Engineer: The surface this binder covers is a mostly helical patch of the endoribonuclease YbeY from unclassified Chloroflexota, where alanines and larger hydrophobic side chains lie among charged ones, chiefly arginines. The binder is a 63-residue minibinder.

The target sequence is: MKIAITGEPPADLSLARRAMQAAARPYRLPRGTAVSLAFVDDSEMRALNRRYRRKDTTTDVLSFGEPWPTETKGRDAAARLEPGPDGVVRLGDVVISGAQAARQARRRRWPLAAELAFLAAHGTLHLLGFDDQTRAGYREMLALGRAAVAIARQQSVKR

The starting binder is: MKVRRYREFAIYDSDGQVLLYFRRDGDKLLMYADPDRPDPIEMPPEDLEIILRYYPHFRLVRE

A model of the two together, with the target as the first chain:
Amino acid sequence: MKIAITGEPPADLSLARRAMQAAARPYRLPRGTAVSLAFVDDSEMRALNRRYRRKDTTTDVLSFGEPWPTETKGRDAAARLEPGPDGVVRLGDVVISGAQAARQARRRRWPLAAELAFLAAHGTLHLLGFDDQTRAGYREMLALGRAAVAIARQQSVKR
Amino acid sequence: MKVRRYREFAIYDSDGQVLLYFRRDGDKLLMYADPDRPDPIEMPPEDLEIILRYYPHFRLVRE
Repeated sequence: MKIAITGEPPADLSLARRAMQAAARPYRLPRGTAVSLAFVDDSEMRALNRRYRRKDTTTDVLSFGEPWPTETKGRDAAARLEPGPDGVVRLGDVVISGAQAARQARRRRWPLAAELAFLAAHGTLHLLGFDDQTRAGYREMLALGRAAVAIARQQSVKR
Repeated sequence: MKVRRYREFAIYDSDGQVLLYFRRDGDKLLMYADPDRPDPIEMPPEDLEIILRYYPHFRLVRE
């Protein structure tokens, strides 16, 4: 999976990149699948959230991708991805508010790099059709996001 | 078989590489990447079934 970064990340993204790879790995994305990881400020996130979620607040992460049918997730979603006109399969966009992530990291007493890794993995799972609108879906995404961060830490023990 | 009866185990990917280590600590399940330098993430034991749904390969590490 190829990850394109835009905006101004508030911390090092080595862990977040590895967490996004780990989050997607069980579902066997086509080689060279592209994903965007974008960092925005609170003002831009509030505007995006209002425009696309009809909420007049900031949030930590938004994902923009295929509107998967109900129950289409993981490997089933990955298998349905098709290349665009340029031959590139695109998973979609993960958009993080750097400022909101920093506030959350402080509240949770986590390193900011770990919070960004979790949010990036969480957004990647959304692009693969996982949803957190139900209690069961929320717990599923939480467990898988945590696993992705743990795997990413293993790969970063030595740089 | 319920893996929650084991004190220590690992989950592997399809290539046979270790992905995650787990250790039981009372009613808690500790998930970590490196058993020699533990930086665990605590998780509810019931969430292990979620992990195993997507990572079905495991074996005992020290048992």

How should I read the results?

Analyst: All the structures and binding outcomes here come from computation, and none from measurement. Each mutant is built on the baseline, the best design so far, and compared with it. Substitutions are always in the binder.

Engineer: Take Asp13Gly+Leu19Val+Asp39Ser+Asp47Glu. The three aspartates form salt bridges with target Arg25, Arg153 and Arg139, respectively. Asp47 also touches target Ala143, and Leu19 rests against target Ile151.

Analyst: The combination is predicted to impair binding. The mutant cannot be placed reliably on the target, so its contacts are unknown. Removing two charge partners and shortening a hydrophobic side chain could all contribute, but no single substitution can be blamed.

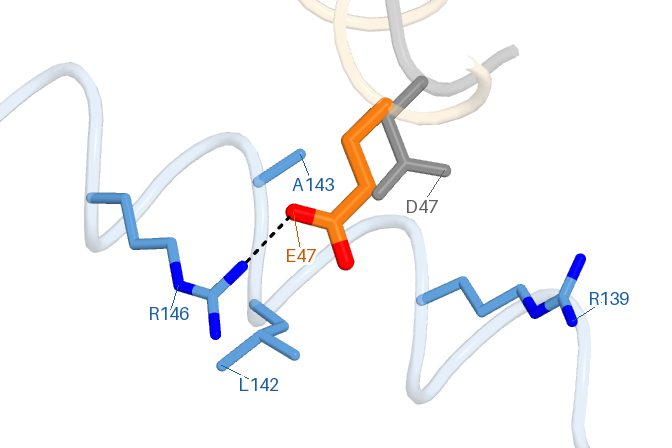
Asp47Glu is shown near target Arg139, Ala143 and Arg146, with the old side chain gray, the new one orange and target residues blue. Dashes in these pictures mark polar contacts in a single prediction; some don't hold up in repeat predictions, and the text doesn't count them.

Engineer: What about Pro44Asp? That strand proline only grazes target Arg146.

Analyst: Predicted binding is about the same, so the baseline stays. Asp44 forms a salt bridge with target Arg139, but binder Ile41 and Ile51 lose their contacts with target Arg146 and Ala143. The gain and losses may cancel.

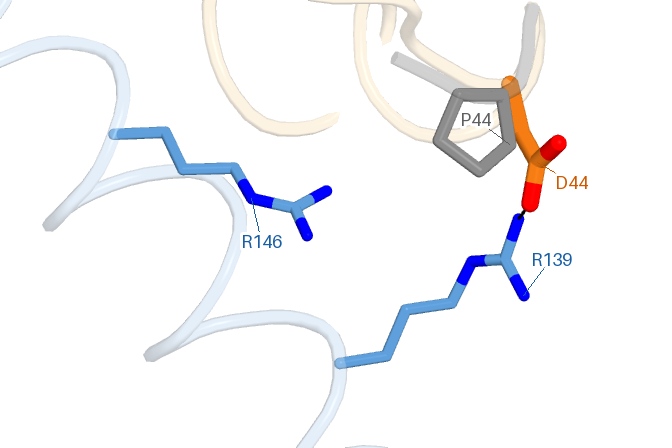
Pro44Asp is shown with target Arg139 and Arg146.

Engineer: And Ala33Gly, in a loop where the alanine leans on target Gln154?

Analyst: It is predicted to improve binding greatly, and becomes the baseline. Gly33 itself only brushes the target, but binder Asp39 gains a backbone hydrogen bond to target Arg153, and binder Ile41 reaches target Val149. Removing the methyl group probably gives the loop room or flexibility to settle against the target helix.

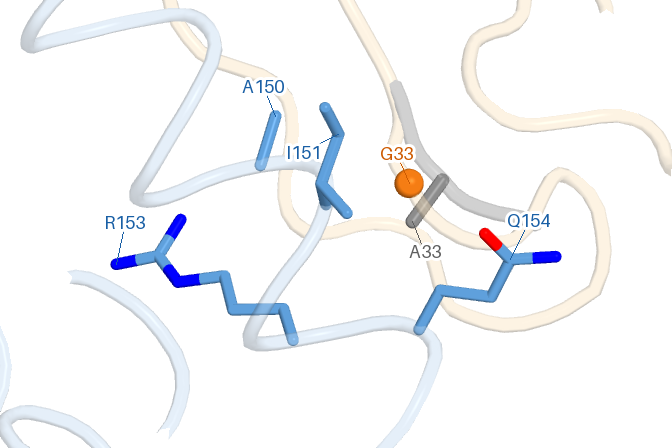
Ala33Gly is shown with target Ala150, Ile151, Arg153 and Gln154.

Engineer: How does Gln17Asn fare? This loop glutamine has no lasting contact with the target.

Analyst: Predicted binding is essentially unchanged, and the baseline stands. Asparagine finds no partner either, so shortening the amide side chain seems to matter little here.

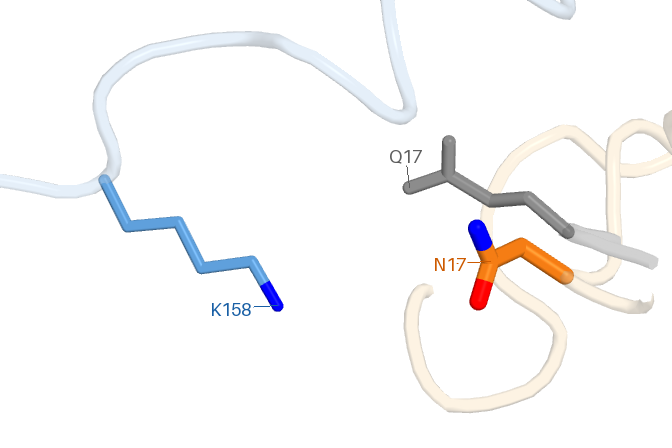
Gln17Asn is shown with target Lys158.

Engineer: Met43Trp replaces a strand methionine that lightly touches target Ala143 and Arg146. What happens?

Analyst: This is a poorer predicted binder and is dropped. Tryptophan lies against target Ala143, Arg146 and Ala147, but binder Met31 loses the latter two, and binder Asp39 loses its backbone hydrogen bond to target Arg153. The bulky ring seems to win its contacts at its neighbours' expense.

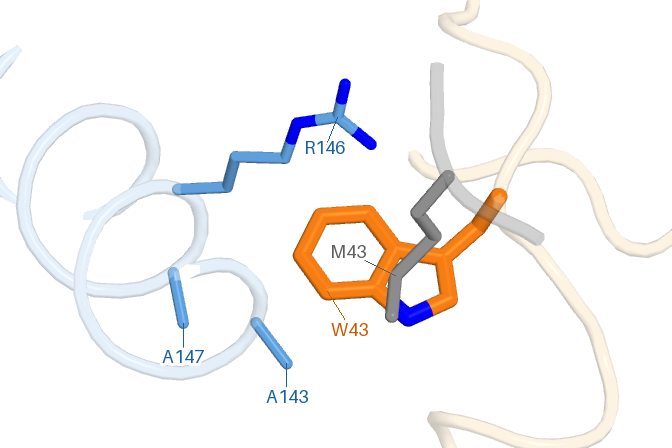
Met43Trp is shown with target Ala143, Arg146 and Ala147.

Engineer: On the same strand, what does Ile41Phe do? The isoleucine sits against target Arg146, Val149 and Ala150.

Analyst: It gives a better predicted binder, which becomes the baseline. Phenylalanine keeps those contacts and adds target Trp110. Binder Gly33 gains a backbone hydrogen bond to target Gln154 and binder Leu20 meets target Ala147, although binder Met31 leaves target Ala150. The aromatic ring likely fills the space between the helix and the tryptophan more fully.

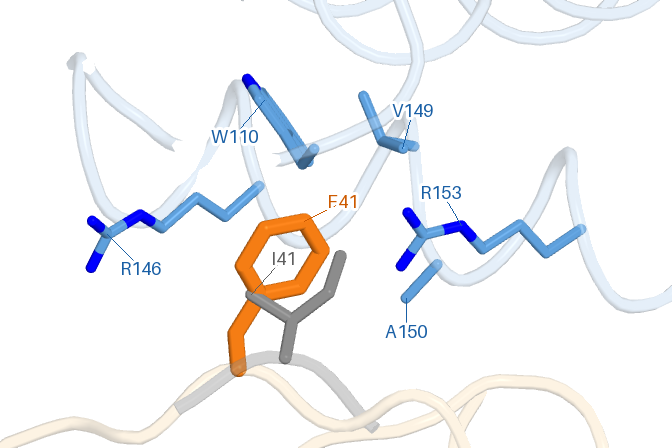
Ile41Phe is shown with target Trp110, Arg146, Val149 and Ala150.

Engineer: Consider Ser14Asp+Gln17Asn+Val18Met+Pro45Ile. In the baseline, only Val18 among these holds the target steadily, through a backbone hydrogen bond to its Gln154.

Analyst: Together they are predicted to improve binding, and all four are carried forward. Asp14 forms a salt bridge with target Arg28, Met18 keeps the backbone bond, and Asn17 and Ile45 have no stable partners. Binder Leu20 loses target Ala150. The new charge pair is a plausible cause, but no mutant isolates it.

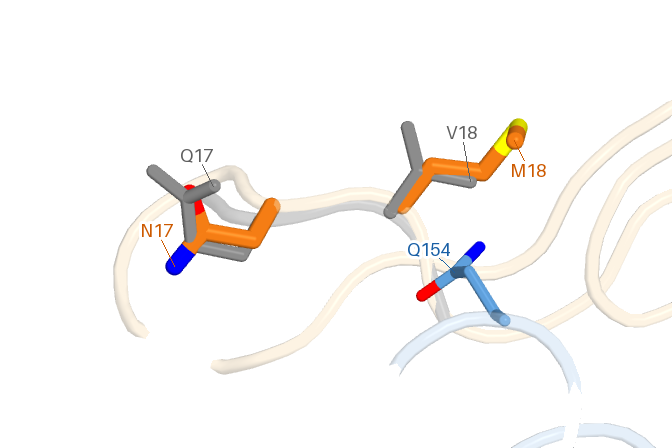
Val18Met and Gln17Asn are shown with target Gln154.

Engineer: What follows from Gly33His, given the glycine's backbone hydrogen bond to target Gln154?

Analyst: A far poorer predicted binder, so glycine stays. Histidine presses against target Ala150 and Arg153 in place of that bond, and binder Asp39 loses its whole hold on Arg153. New contacts elsewhere, including binder Pro35 with target Val157, do not compensate. The ring probably crowds the aspartate away from its partner.

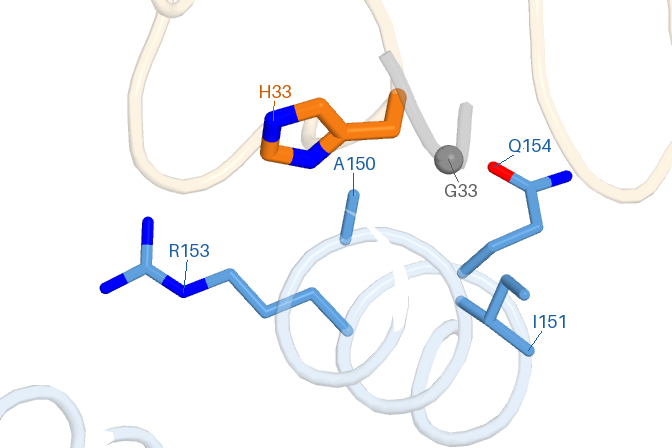
Gly33His is shown with target Ala150, Arg153 and Gln154.

Engineer: And Tyr32Arg, next door? This strand tyrosine only skims target Ala150.

Analyst: It is predicted to impair binding severely. Arginine hardly reaches target Gln154, while binder Met18 and Gly33 lose their backbone bonds to that residue and binder Tyr21 gains one. The tyrosine may support the binder's own shape, which would explain its importance despite so little direct contact.

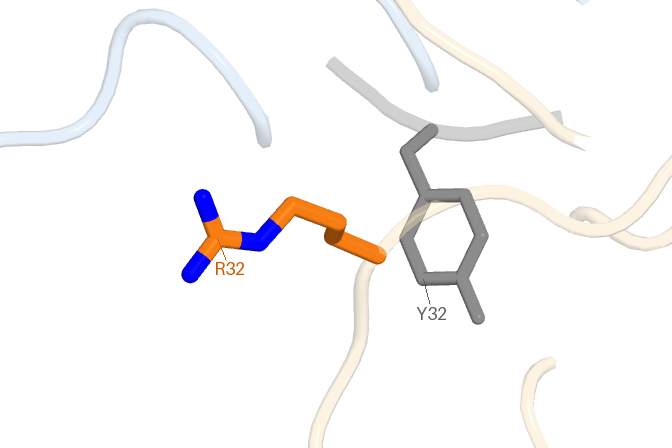
Tyr32Arg is shown with the old binder laid onto the new pose.

Engineer: What about Asp36Glu, at a loop position with no regular target partner?

Analyst: Predicted binding holds level, and the baseline is kept. Glutamate also stays unengaged, so an extra methylene with the same charge presumably changes little.

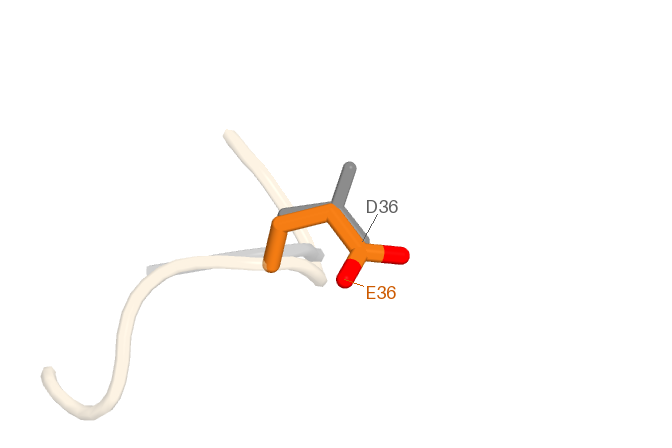
Asp36Glu is shown with no target residue close enough to draw.

Engineer: Take Gly33Ala+Arg37Glu+Asp39Glu+Phe41Ile. Gly33 bonds to target Gln154, Arg37 has no steady partner, and Asp39 grips target Arg153. Phe41 covers target Trp110, Arg146, Val149 and Ala150.

Analyst: This mutant is a much poorer predicted binder. Ala33 touches Gln154 without the hydrogen bond, Glu37 remains free, Glu39 scarcely meets Arg153, and Ile41 retains only Arg146. Reversing two earlier gains probably hurts, though their share cannot be separated from that of the glutamates.

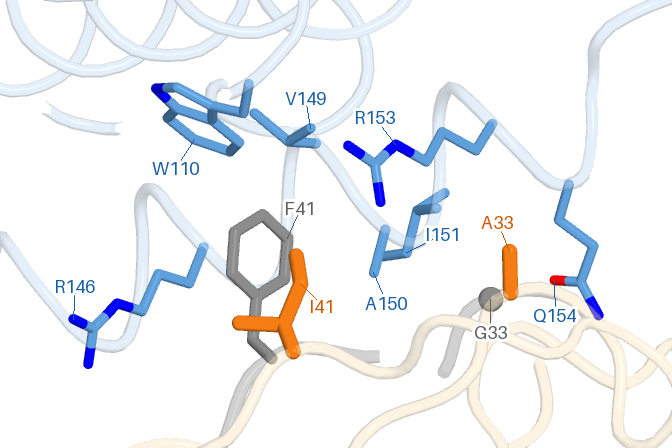
Phe41Ile and Gly33Ala are shown with target Trp110, Arg146, Ala150 and Gln154.

Engineer: How about Arg7Lys? The arginine, on the first strand, makes no sustained target contact.

Analyst: There is no appreciable change in predicted binding, and it is not adopted. Lysine makes no such contact either and preserves the charge, which likely explains the tolerance.

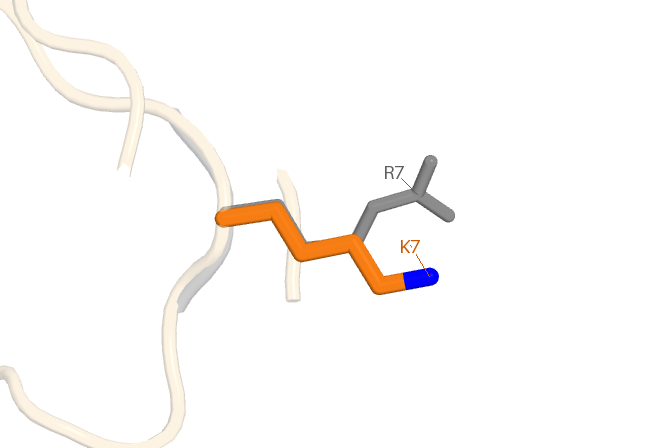
Arg7Lys is shown with no target residue near enough to draw.

Engineer: Asp39Phe changes the loop residue that meets target Arg153 through a salt bridge, close packing and a backbone hydrogen bond. What is the result?

Analyst: The substitution is predicted to impair binding. Only the backbone bond survives. Phenylalanine can stack on arginine in principle, but this site appears to prefer a negative charge.

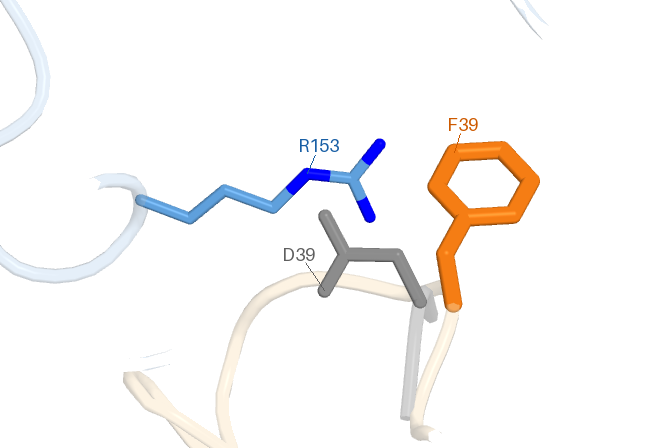
Asp39Phe is shown with target Arg153.

Engineer: And Asp14Glu+Gly33Ser+His57Asn+Val61Leu? Asp14 pairs with target Arg28 and Gly33 bonds to target Gln154, while the other two lack steady contacts.

Analyst: That set makes a poorer predicted binder. Glu14 switches to target Arg25, and Asn57 and Leu61 stay unengaged. Ser33 bonds backbone to backbone with Gln154 and touches target Ala150 and Arg153, while binder Asp39 loses its packing and backbone bond to Arg153. Crowding by serine is plausible, but the switched salt bridge could also matter.

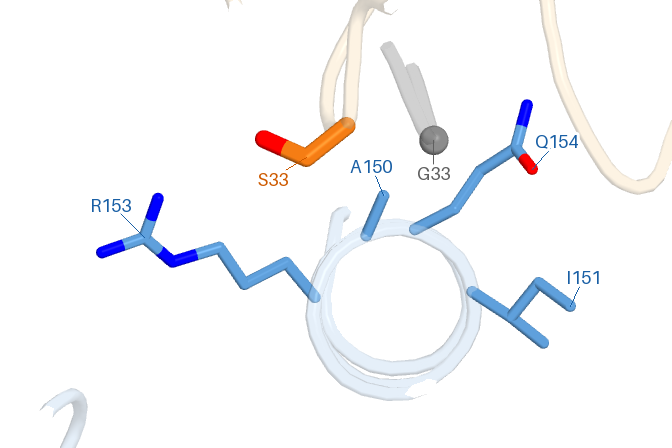
Gly33Ser is shown with target Ala150, Arg153 and Gln154.

Engineer: What does Phe41Thr do, where the ring lies across target Trp110, Arg146, Val149 and Ala150?

Analyst: It is predicted to impair binding sharply. Threonine keeps only Arg146, and binder Gly33 and Asp39 lose their backbone bonds to the target. A small polar side chain probably leaves this hydrophobic patch uncovered and the adjoining loop less well seated.

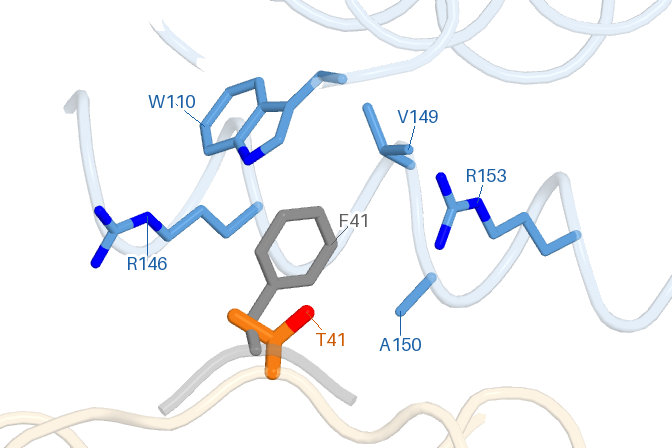
Phe41Thr is shown with target Trp110, Arg146, Val149 and Ala150.

Engineer: And Phe41Met, starting from those same contacts?

Analyst: It too is a far poorer predicted binder. Methionine still reaches target Trp110, Arg146 and Ala150 but misses Val149, and binder Leu20 loses target Ala147. Those modest losses hardly explain so large an effect. Perhaps a flexible chain cannot match the fit of a flat, rigid ring.

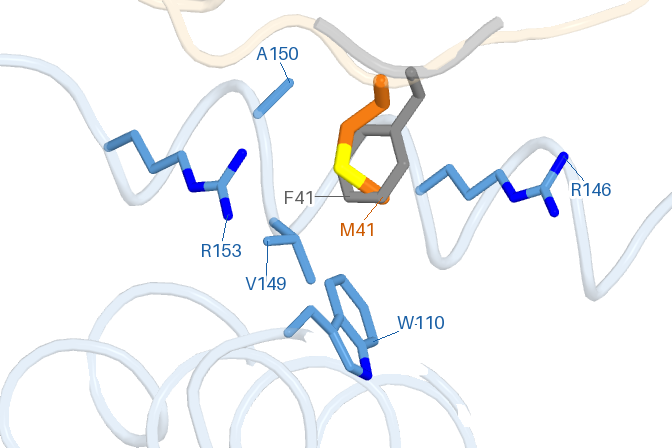
Phe41Met is shown with target Trp110, Arg146, Val149 and Ala150.

Engineer: How does Asp13His fare? This loop aspartate forms a salt bridge with target Arg25.

Analyst: Histidine is predicted to impair binding. It lies against Arg25 and hydrogen bonds to it, but the salt bridge is gone. A mostly neutral ring is likely a weaker partner for arginine than a carboxylate.

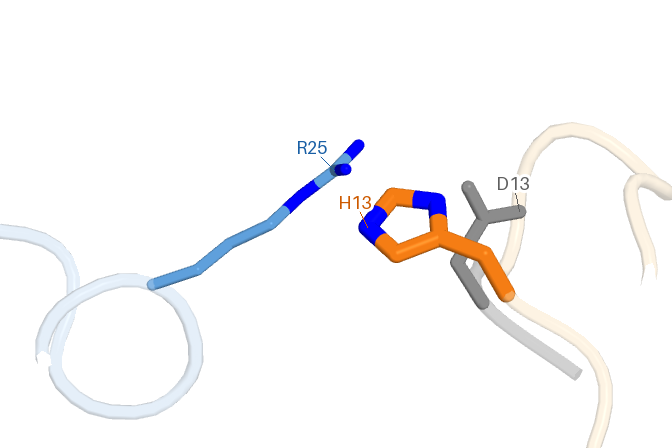
Asp13His is shown with target Arg25.

Engineer: Consider Met18Glu+Gly33Ala+Asp39Glu+Phe41Val. Met18 and Gly33 have backbone bonds to target Gln154, Asp39 holds target Arg153, and Phe41 spans target Trp110 and the nearby helix.

Analyst: The result is a much poorer predicted binder. Glu18 only grazes Gln154, Ala33 rests on target Ala150 instead, and neither Glu39 nor Val41 keeps a stable contact. This side of the interface seems to loosen as a whole, with no one substitution shown to be responsible.

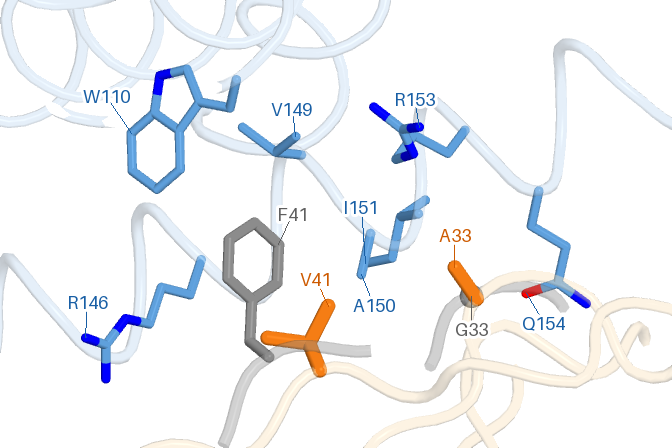
Phe41Val and Gly33Ala are shown with target Trp110, Ala150, Arg153 and Gln154.

Engineer: What about Gly33Met, again replacing the glycine that bonds to target Gln154?

Analyst: It is predicted to impair binding greatly. Methionine lies against target Arg153, binder Asp39 loses its salt bridge there, and binder Phe41 loses target Val149. As with histidine, the side chain seems to intrude where the aspartate meets the arginine.

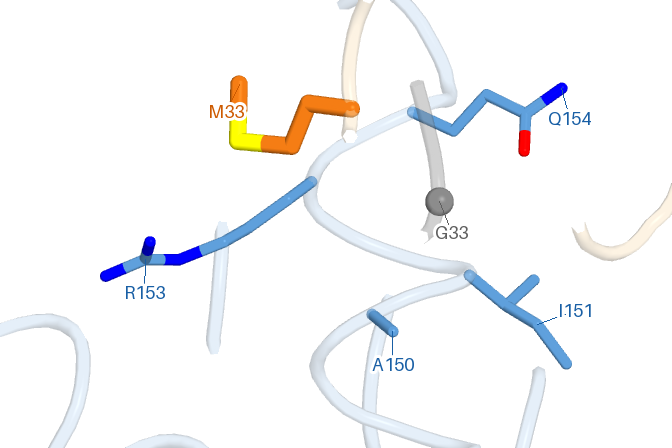
Gly33Met is shown with target Ala150, Arg153 and Gln154.

Engineer: Which design comes out best overall?

Analyst: The one carrying Ser14Asp+Gln17Asn+Val18Met+Ala33Gly+Ile41Phe+Pro45Ile. It is a far better predicted binder than the starting design, and its interface is modelled with confidence.

Its sequence is: MKVRRYREFAIYDDDGNMLLYFRRDGDKLLMYGDPDRPDPFEMPIEDLEIILRYYPHFRLVRE

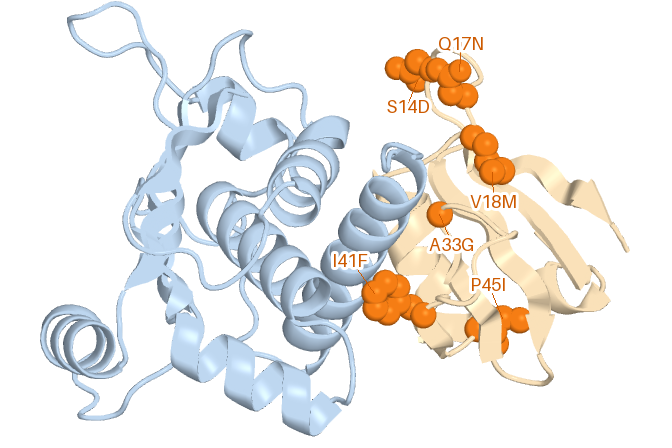
The final complex is shown with the target pale blue, the binder pale orange and the side chains that differ from the start as orange spheres.

Engineer: So what does this target want from a binder?

Analyst: The predictions favor a close fit along the target helix bearing Arg146 through Gln154. That means phenylalanine at binder position 41, reaching target Trp110, and glycine at 33, which joins position 18 in backbone bonding to target Gln154. They also favor aspartates at binder positions 13 and 39, facing target Arg25 and Arg153, and less certainly at 14, facing target Arg28.

Binder Leu19, Leu20, Met31, Ile50, Ile51, Tyr54 and Tyr55 supply the remaining hydrophobic contact, while binder Asp47 and Arg53 pair with target Arg139 and Glu140, though none of these is varied alone.

The predictions argue against a side chain at binder position 33, a smaller or more flexible one at 41, tryptophan at 43, arginine in place of Tyr32, and loss of the charge at 13 or 39. An added contact tends to help only when the neighbouring hydrogen bonds and salt bridges survive it.